Side-chain replacements in a minibinder against a Croceicoccus PAS domain-containing protein

Target sequence: MSIKQELHPLPPSLAAFMDKSTVAFTVADALLPDFPLVHANPSFTKLTEFSKEAVVGHNCRFLQPEGGGGPVRAQIRKFLDTDAVKDGRFVIPNVTASGRPFLNLLYMSKIERAGKCIYILGSQFDISSRDKEAAERYDEALTKDLSGMRVATGETGHVLTGTFSALASSAAIIARAKLEE

Starting binder sequence: FSKEFLQEWAKQTVILQISEYVLKNPDFDDKSEEEFYKMFLEENKDPKEYGFDKKEDFEKQVKETVKKVFELAKQ

The predicted pose of the binder on its target:
């Protein structure tokens, strides 16, 4: 179920790339004031149990418990409002559609066209699972997918501005540090 | 959320931030665990930004996390 035509539609080639991925991805419209989602891929719907149709047109706050978020929401808002910061990572407490709590390792990168932020790419991983092999697979898959998305965004004059190498290493280190506790 | 879940969230947040701090520091190999611990605390004085209510609990978690990250990064 699509939202009214006020959303800036994602280029079809980029959406198709994301839809093939095992990595959970979302894209938000950065030109609208509340950053509504324009796309969510199948891996996201599997992780969160919300359908694409249920989430398109809404800000991602539906993943958060009643009463709003903690200090991490302010950090995300600062990232979104600070043009010079091109990517960020956060751990966010989230709740699936069935009410299951999980810790979401969220990566966000700005997608720009002509130097202006048009979309926010989001990637999500359930870091609470304590599965080292899953975390390593996520690191590898995300690194590969960001490379491919950089090509796909370039085909429509968009630039994926986030960096990769730090992202991949951090997720693996986090998973290893958690499992050895 | 339960208290246990929020405590886990606070721990994961410290782990994330220390991991990123280490990976972005060009002179990581030249510093001891203790130097890095002190540098991190000097730059991060508000425990509530990490989901901690008590400074002592935050400092303990930072110290444990720096130790683990150094062990893992040197493998």
């Amino acid at each position: 179920m699509s939202i009214k035509q006020e959303l800036h539609p994602l280029p079809p080639s980029l959406a198709a790339f994301m839809d093939k991925s095992t990595v959970a991805f979302t894209v938000a419209d950065a030109l609208l004031p509340d950053f509504p989602l324009v796309h969510a891929n199948p891996s996201f719907t599997k992780l969160t149990e919300f359908s694409k149709e249920a989430v398109v047109g809404h800000n991602c706050r539906f993943l958060q418990p009643e009463g709003g978020g903690g200090p991490v929401r302010a950090q995300i808002r600062k990232f979104l409002d600070t043009d010079a910061v091109k990517d960020g990572r956060f751990v966010i407490p989230n709740v699936t559609a069935s009410g299951r709590p999980f810790l979401n390792l969220l990566y966000m990168s700005k997608i720009e066209r002509a130097g202006k932020c048009i979309y926010i790419l989001g990637s999500q991983f359930d870091i609470s699972s304590r599965d080292k092999e899953a975390a390593e697979r996520y690191d590898e898959a995300l690194t590969k997918d960001l490379s491919g998305m950089r090509v796909a965004t370039g085909e429509t004059g968009h630039v994926l501005t986030g960096t990769f190498s730090a992202l991949a290493s951090s997720a693996a280190i986090i998973a290893r540090a958690k499992l050895e506790e | 959320f339960s208290k246990e879940f929020l405590q886990e969230w606070a721990k994961q947040t410290v782990i994330l931030q220390i991991s990123e701090y280490v990976l972005k520091n060009p002179d990581f190999d030249d510093k001891s665990e203790e130097e890095f611990y002190k540098m991190f605390l000097e730059e991060n004085k508000d425990p509530k930004e990490y989901g901690f209510d008590k400074k002592e609990d935050f400092e303990k978690q930072v110290k444990e996390t720096v130790k683990k990250v150094f062990e893992l990064a040197k493998q």

All structures and binding changes described here are computed predictions, not laboratory measurements.

1. Binder Glu20, in helix 1, rests against target Arg89 and forms a salt bridge with it. Is the predicted effect of E20D on affinity enhancing, neutral or detrimental? Result: Neutral. Asp20 keeps the salt bridge without the packing, which suggests that the extra length of glutamate adds little. The starting design remains the parent, the best design so far and the basis for the next trial.

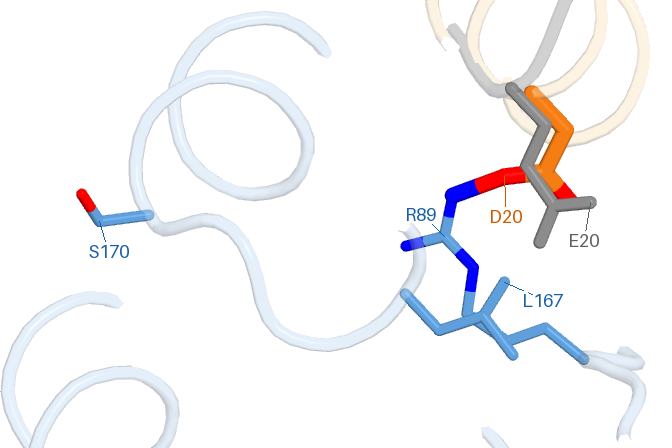
E20D, with the old side chain in gray, the new one in orange, and target Arg89, Leu167 and Ser170 in blue. These views use one predicted model apiece and draw its polar contacts as dashes; a bond that most other predictions lack is treated as absent in the text.

2. Binder Phe5, in helix 1, lies against target Pro93, Pro101, Phe102 and Leu103. Is the F5W version a better binder than the parent? Result: No, it is predicted to be poorer, and it is set aside. Trp5 touches the same residues, but binder Gln12 loses its contact with target Val91. The larger ring may shift the helix without reaching any new partner.

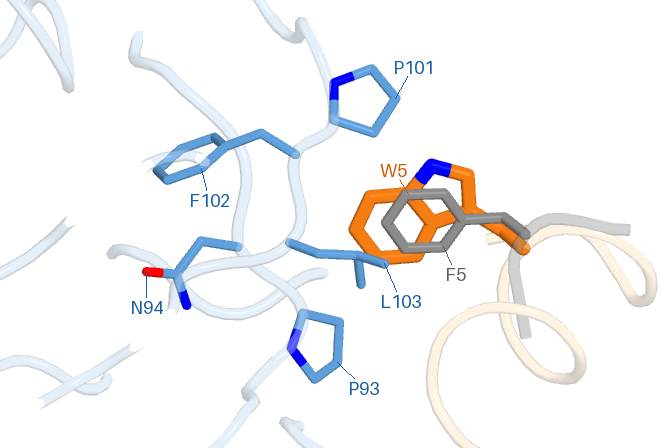
F5W beside target Pro93, Pro101, Phe102 and Leu103.

3. Binder Val69, in helix 3, makes no consistent contact with the target. Would you expect V69F to loosen the binder's hold? Result: No, the modelled hold is about the same, and the parent stays. Phe69 reaches target Ile173, so an added hydrophobic contact does not by itself make a better design.

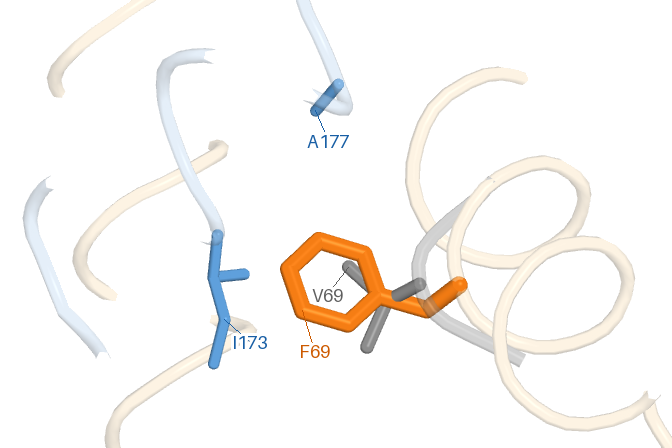
V69F with target Ile173 and Ala177.

4. Binder Ile15, in helix 1, meets Ile174 on a target helix. Is binding preserved in the I15L variant? Result: Yes, predicted binding is essentially preserved. Leu15 keeps that contact and adds target Ala177, while the salt bridge from binder Glu20 to target Arg89 disappears. The gain and loss may cancel, or both may be minor. The parent keeps Ile15.

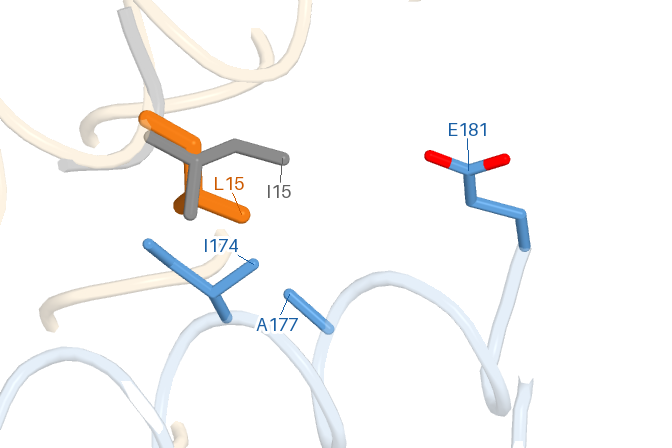
I15L with target Ile174, Ala177 and Glu181.

5. Binder Leu16, in helix 1, nestles among the target's strand residues Arg89, Phe90, Val91 and Leu105 and its helical Ile174. How would you classify L16P: enhancing, neutral or detrimental? Result: Strongly detrimental to predicted affinity, so Leu16 stays. The binder can no longer be placed reliably on the target, leaving no new contacts to interpret. Proline lacks the amide hydrogen needed for helical hydrogen bonding, so it probably distorts helix 1 as well as removing leucine's packing.

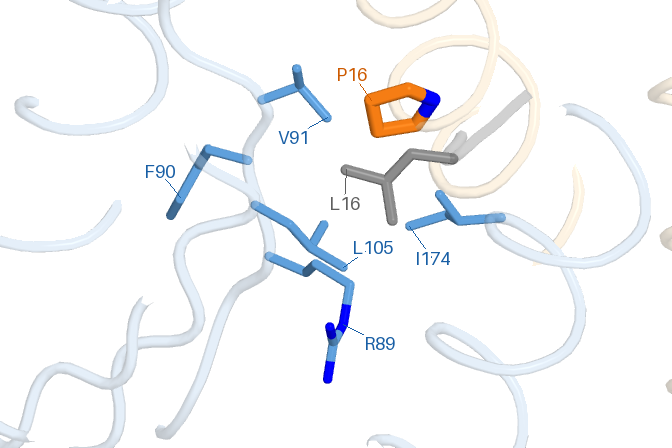
L16P with target Arg89, Phe90, Val91, Leu105 and Ile174.

6. Consider binder Leu16 again, in the same largely hydrophobic patch. Does L16M make a better binder than the parent? Result: No, the two are predicted to be on par, and the parent is retained. Met16 keeps leucine's partners except target Phe90, and binder Lys24 gains a hydrogen bond to the backbone of target Asp87. The patch seems to accept another nonpolar, helix-friendly side chain of similar size.

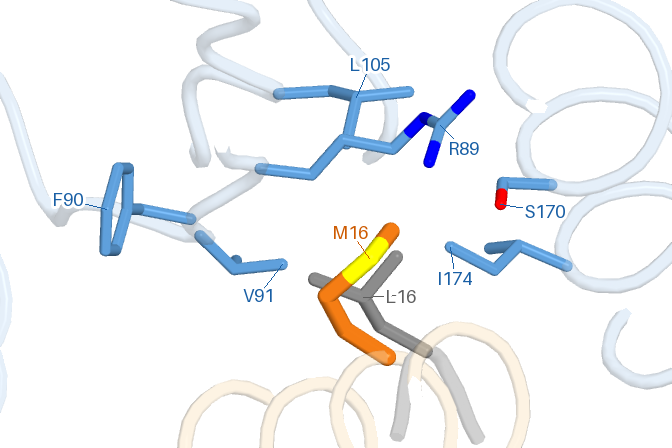
L16M among target Arg89, Phe90, Val91, Leu105 and Ile174.

7. Binder Gln12, in helix 1, touches target Val91 and Lys178. Would you expect Q12A to loosen the hold? Result: No, it tightens the predicted hold, and this variant becomes the parent. Ala12 retains only Val91, but binder Ile15 now reaches target Ala177, and binder Leu23 reaches target Ala166. A small side chain may let helix 1 settle better against the target, and alanine's preference for helices could also help.

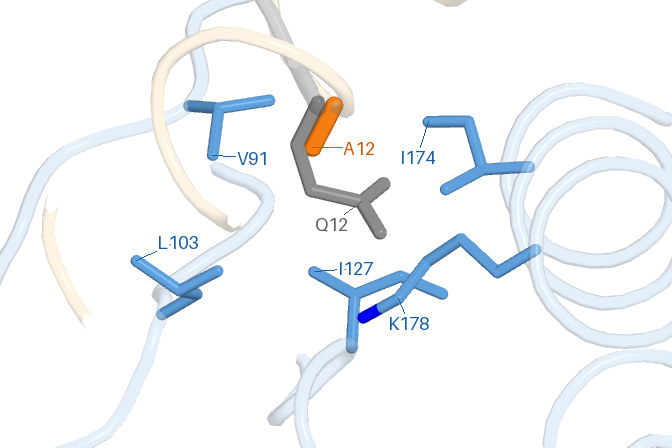
Q12A with target Val91, Leu103, Ile174 and Lys178.

8. Binder Glu49, in a loop, only grazes target Pro71 and Gln75. Is binding preserved when E49D is added to the new parent? Result: Yes, computed binding is essentially preserved. Asp49 makes a backbone hydrogen bond to target Gln75, while binder Leu23 loses target Ala166. The shorter acid appears to offer no net advantage and is not carried forward.

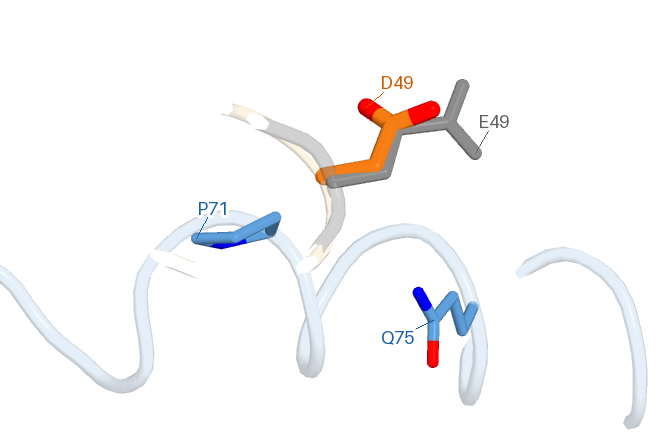
E49D near target Pro71 and Gln75.

9. Binder Glu71, in helix 3, sits close to another negative charge, target Glu180. Is the charge reversal E71K enhancing, neutral or detrimental? Result: Neutral for predicted affinity, so the parent is unchanged. Lys71 removes the like-charge pairing but finds no lasting partner on the target. Any repulsion was probably weak, as it often is between flexible side chains exposed to water.

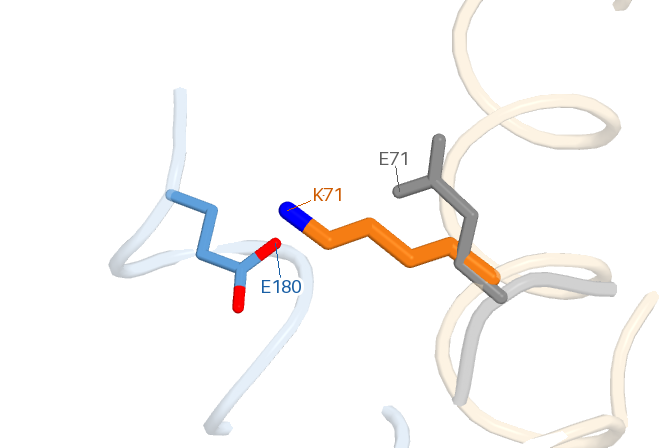
E71K near target Glu180.

10. Binder Phe1, just ahead of helix 1, contacts target Pro65, Pro93, Val95 and Pro101. Is the F1L version a better binder than the parent? Result: No, they are on par in the prediction, and Phe1 stays. Leu1 keeps only Pro65 and Pro101. Elsewhere, binder Trp9 gains target Gly69, and binder Leu23 trades target Ala166 for Ala168. An aromatic ring is apparently not required at position 1.

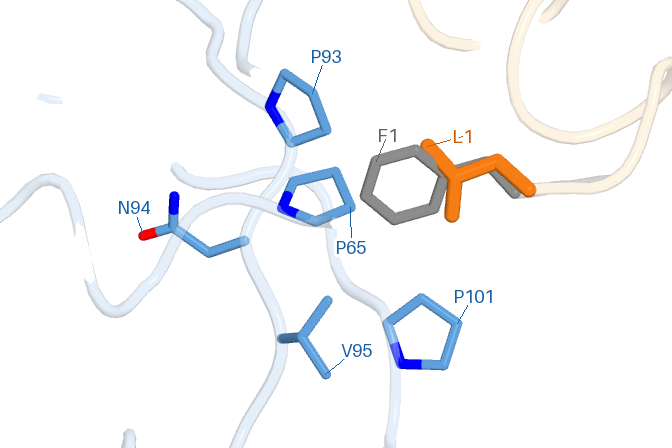
F1L with target Pro65, Pro93, Val95 and Pro101.

11. Binder Leu23, toward the end of helix 1, leans on target Ala166. Would you expect L23E to loosen the hold? Result: No, the predicted hold is essentially unchanged. Glu23 forms a salt bridge with target Arg89 and touches target Leu167, which may make up for the lost leucine contact. The replacement is tolerated but not adopted.

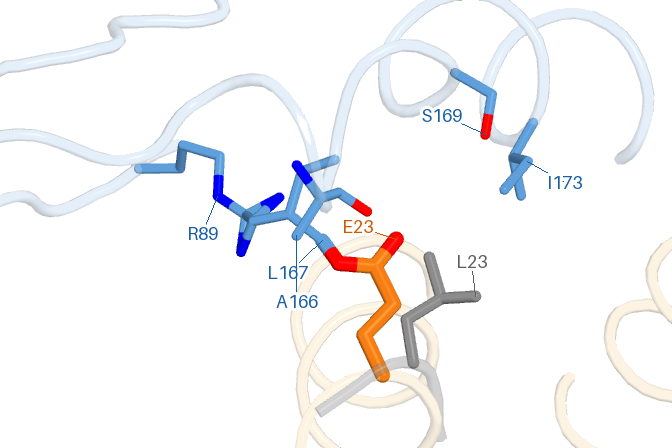
L23E with target Arg89, Ala166 and Leu167.

12. Return to binder Phe1 and its contacts with target Pro65, Pro93, Val95 and Pro101. Is binding preserved in the F1M variant? Result: Predicted binding is preserved and greatly improved, making F1M/Q12A the parent. Met1 touches Pro65 and Pro101. Binder Trp9 gains target Gly69, and binder Glu49 and Tyr50 settle against target Pro71. In helix 3, binder Lys68 loses target Ala177, and binder Leu72 loses target Arg176. Leucine had the same direct partners without the benefit, so those contacts do not explain the gain. Perhaps flexible, unbranched methionine lets the binder sit more favorably around target Pro71.

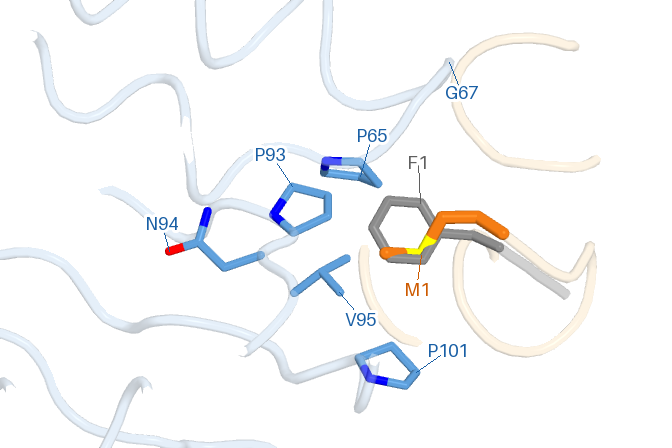
F1M with target Pro65, Gly67, Pro93, Val95 and Pro101.

13. Binder Trp9, in helix 1, fits against target Gly69, Pro71, Val72, Val91, Pro93 and Leu103, and hydrogen-bonds to the backbone of Val91. Would you call W9M enhancing, neutral or detrimental? Result: Detrimental, with a large fall in predicted affinity, so the parent keeps Trp9. Met9 holds on to only Pro93 and Leu103, and the hydrogen bond is gone. Farther away, binder Leu16, Ser19 and Leu72 lose target Ile174, Ile173 and Glu180, respectively. The broad indole ring and its NH donor likely anchor the whole binder in a way that methionine cannot.

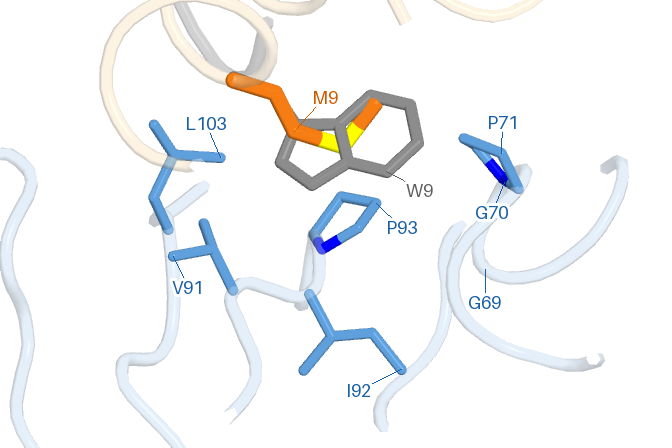
W9M with target Gly69, Pro71, Val91, Pro93 and Leu103.

14. In this parent, binder Leu16 still lies among target Arg89, Phe90, Val91, Leu105 and Ile174. Does L16D give a better binder? Result: No, it gives a poorer one in the prediction and is dropped. Asp16 touches Arg89 and Val91, and makes both a salt bridge and a backbone hydrogen bond to Arg89. However, it gives up Phe90, Leu105 and Ile174, while binder Ala12 loses target Val91 and binder Ser19 loses target Ile173. The new polar bonds probably cannot repay the lost packing and the cost of placing a charge in a nonpolar patch.

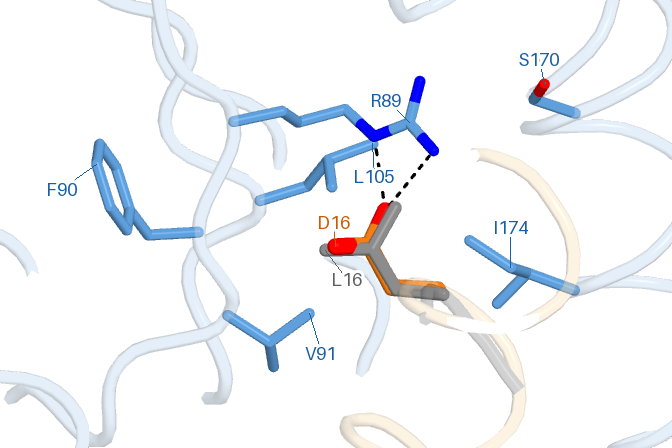
L16D with target Arg89, Phe90, Val91, Leu105 and Ile174.

15. The binder's loop residue Glu49 now rests on target Pro71. Would you expect E49D to loosen the hold in this setting? Result: No, the computed hold is about the same, and the parent stands. Asp49 also rests on Pro71. As in trial 8, the length of this acidic side chain seems to matter little.

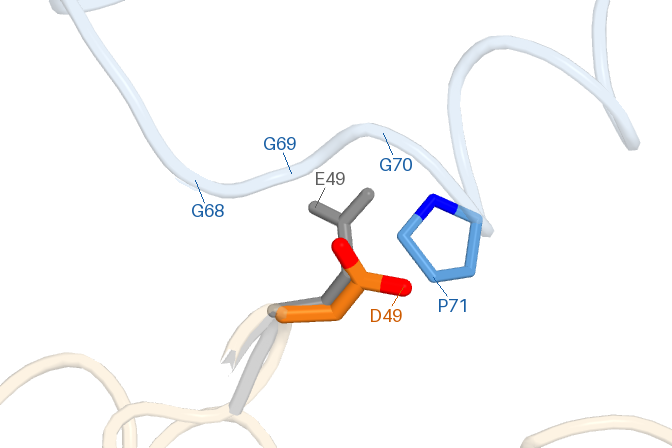
E49D beside target Gly68, Gly69, Gly70 and Pro71.

The best design overall is F1M/Q12A. It is predicted to bind far better than the starting design, and its interface is modelled with confidence.

Final binder sequence: MSKEFLQEWAKATVILQISEYVLKNPDFDDKSEEEFYKMFLEENKDPKEYGFDKKEDFEKQVKETVKKVFELAKQ

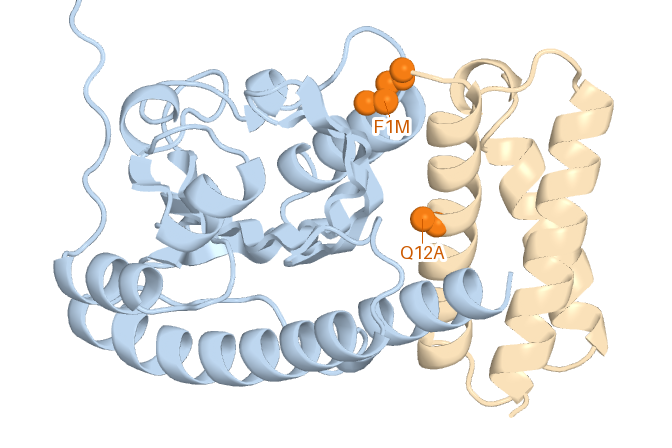
The final complex, with the target in pale blue, the binder in pale orange, and the side chains changed by F1M/Q12A as orange spheres.

What, then, does this target want from a binder? The predictions favor an interface carried by helix 1. At binder position 9 they favor tryptophan, which spans the surface around target Pro71 and Pro93 and bonds to the backbone of target Val91. At position 16 they favor a nonpolar side chain, leucine or methionine, against target Val91, Leu105 and Ile174. Around these anchors, the binder fares better with phenylalanine than tryptophan at position 5, with small alanine than glutamine at position 12, and with methionine than phenylalanine or leucine at position 1.

The replacements to avoid are proline or aspartate at binder position 16, methionine at position 9, and the bulkier ring at position 5. Those tried at positions 15, 20, 23, 49, 69 and 71 leave predicted binding about the same, even when they add a contact or a salt bridge. On this evidence, the predictions favor well-fitted nonpolar side chains along helix 1 and its tip over additional charge pairs.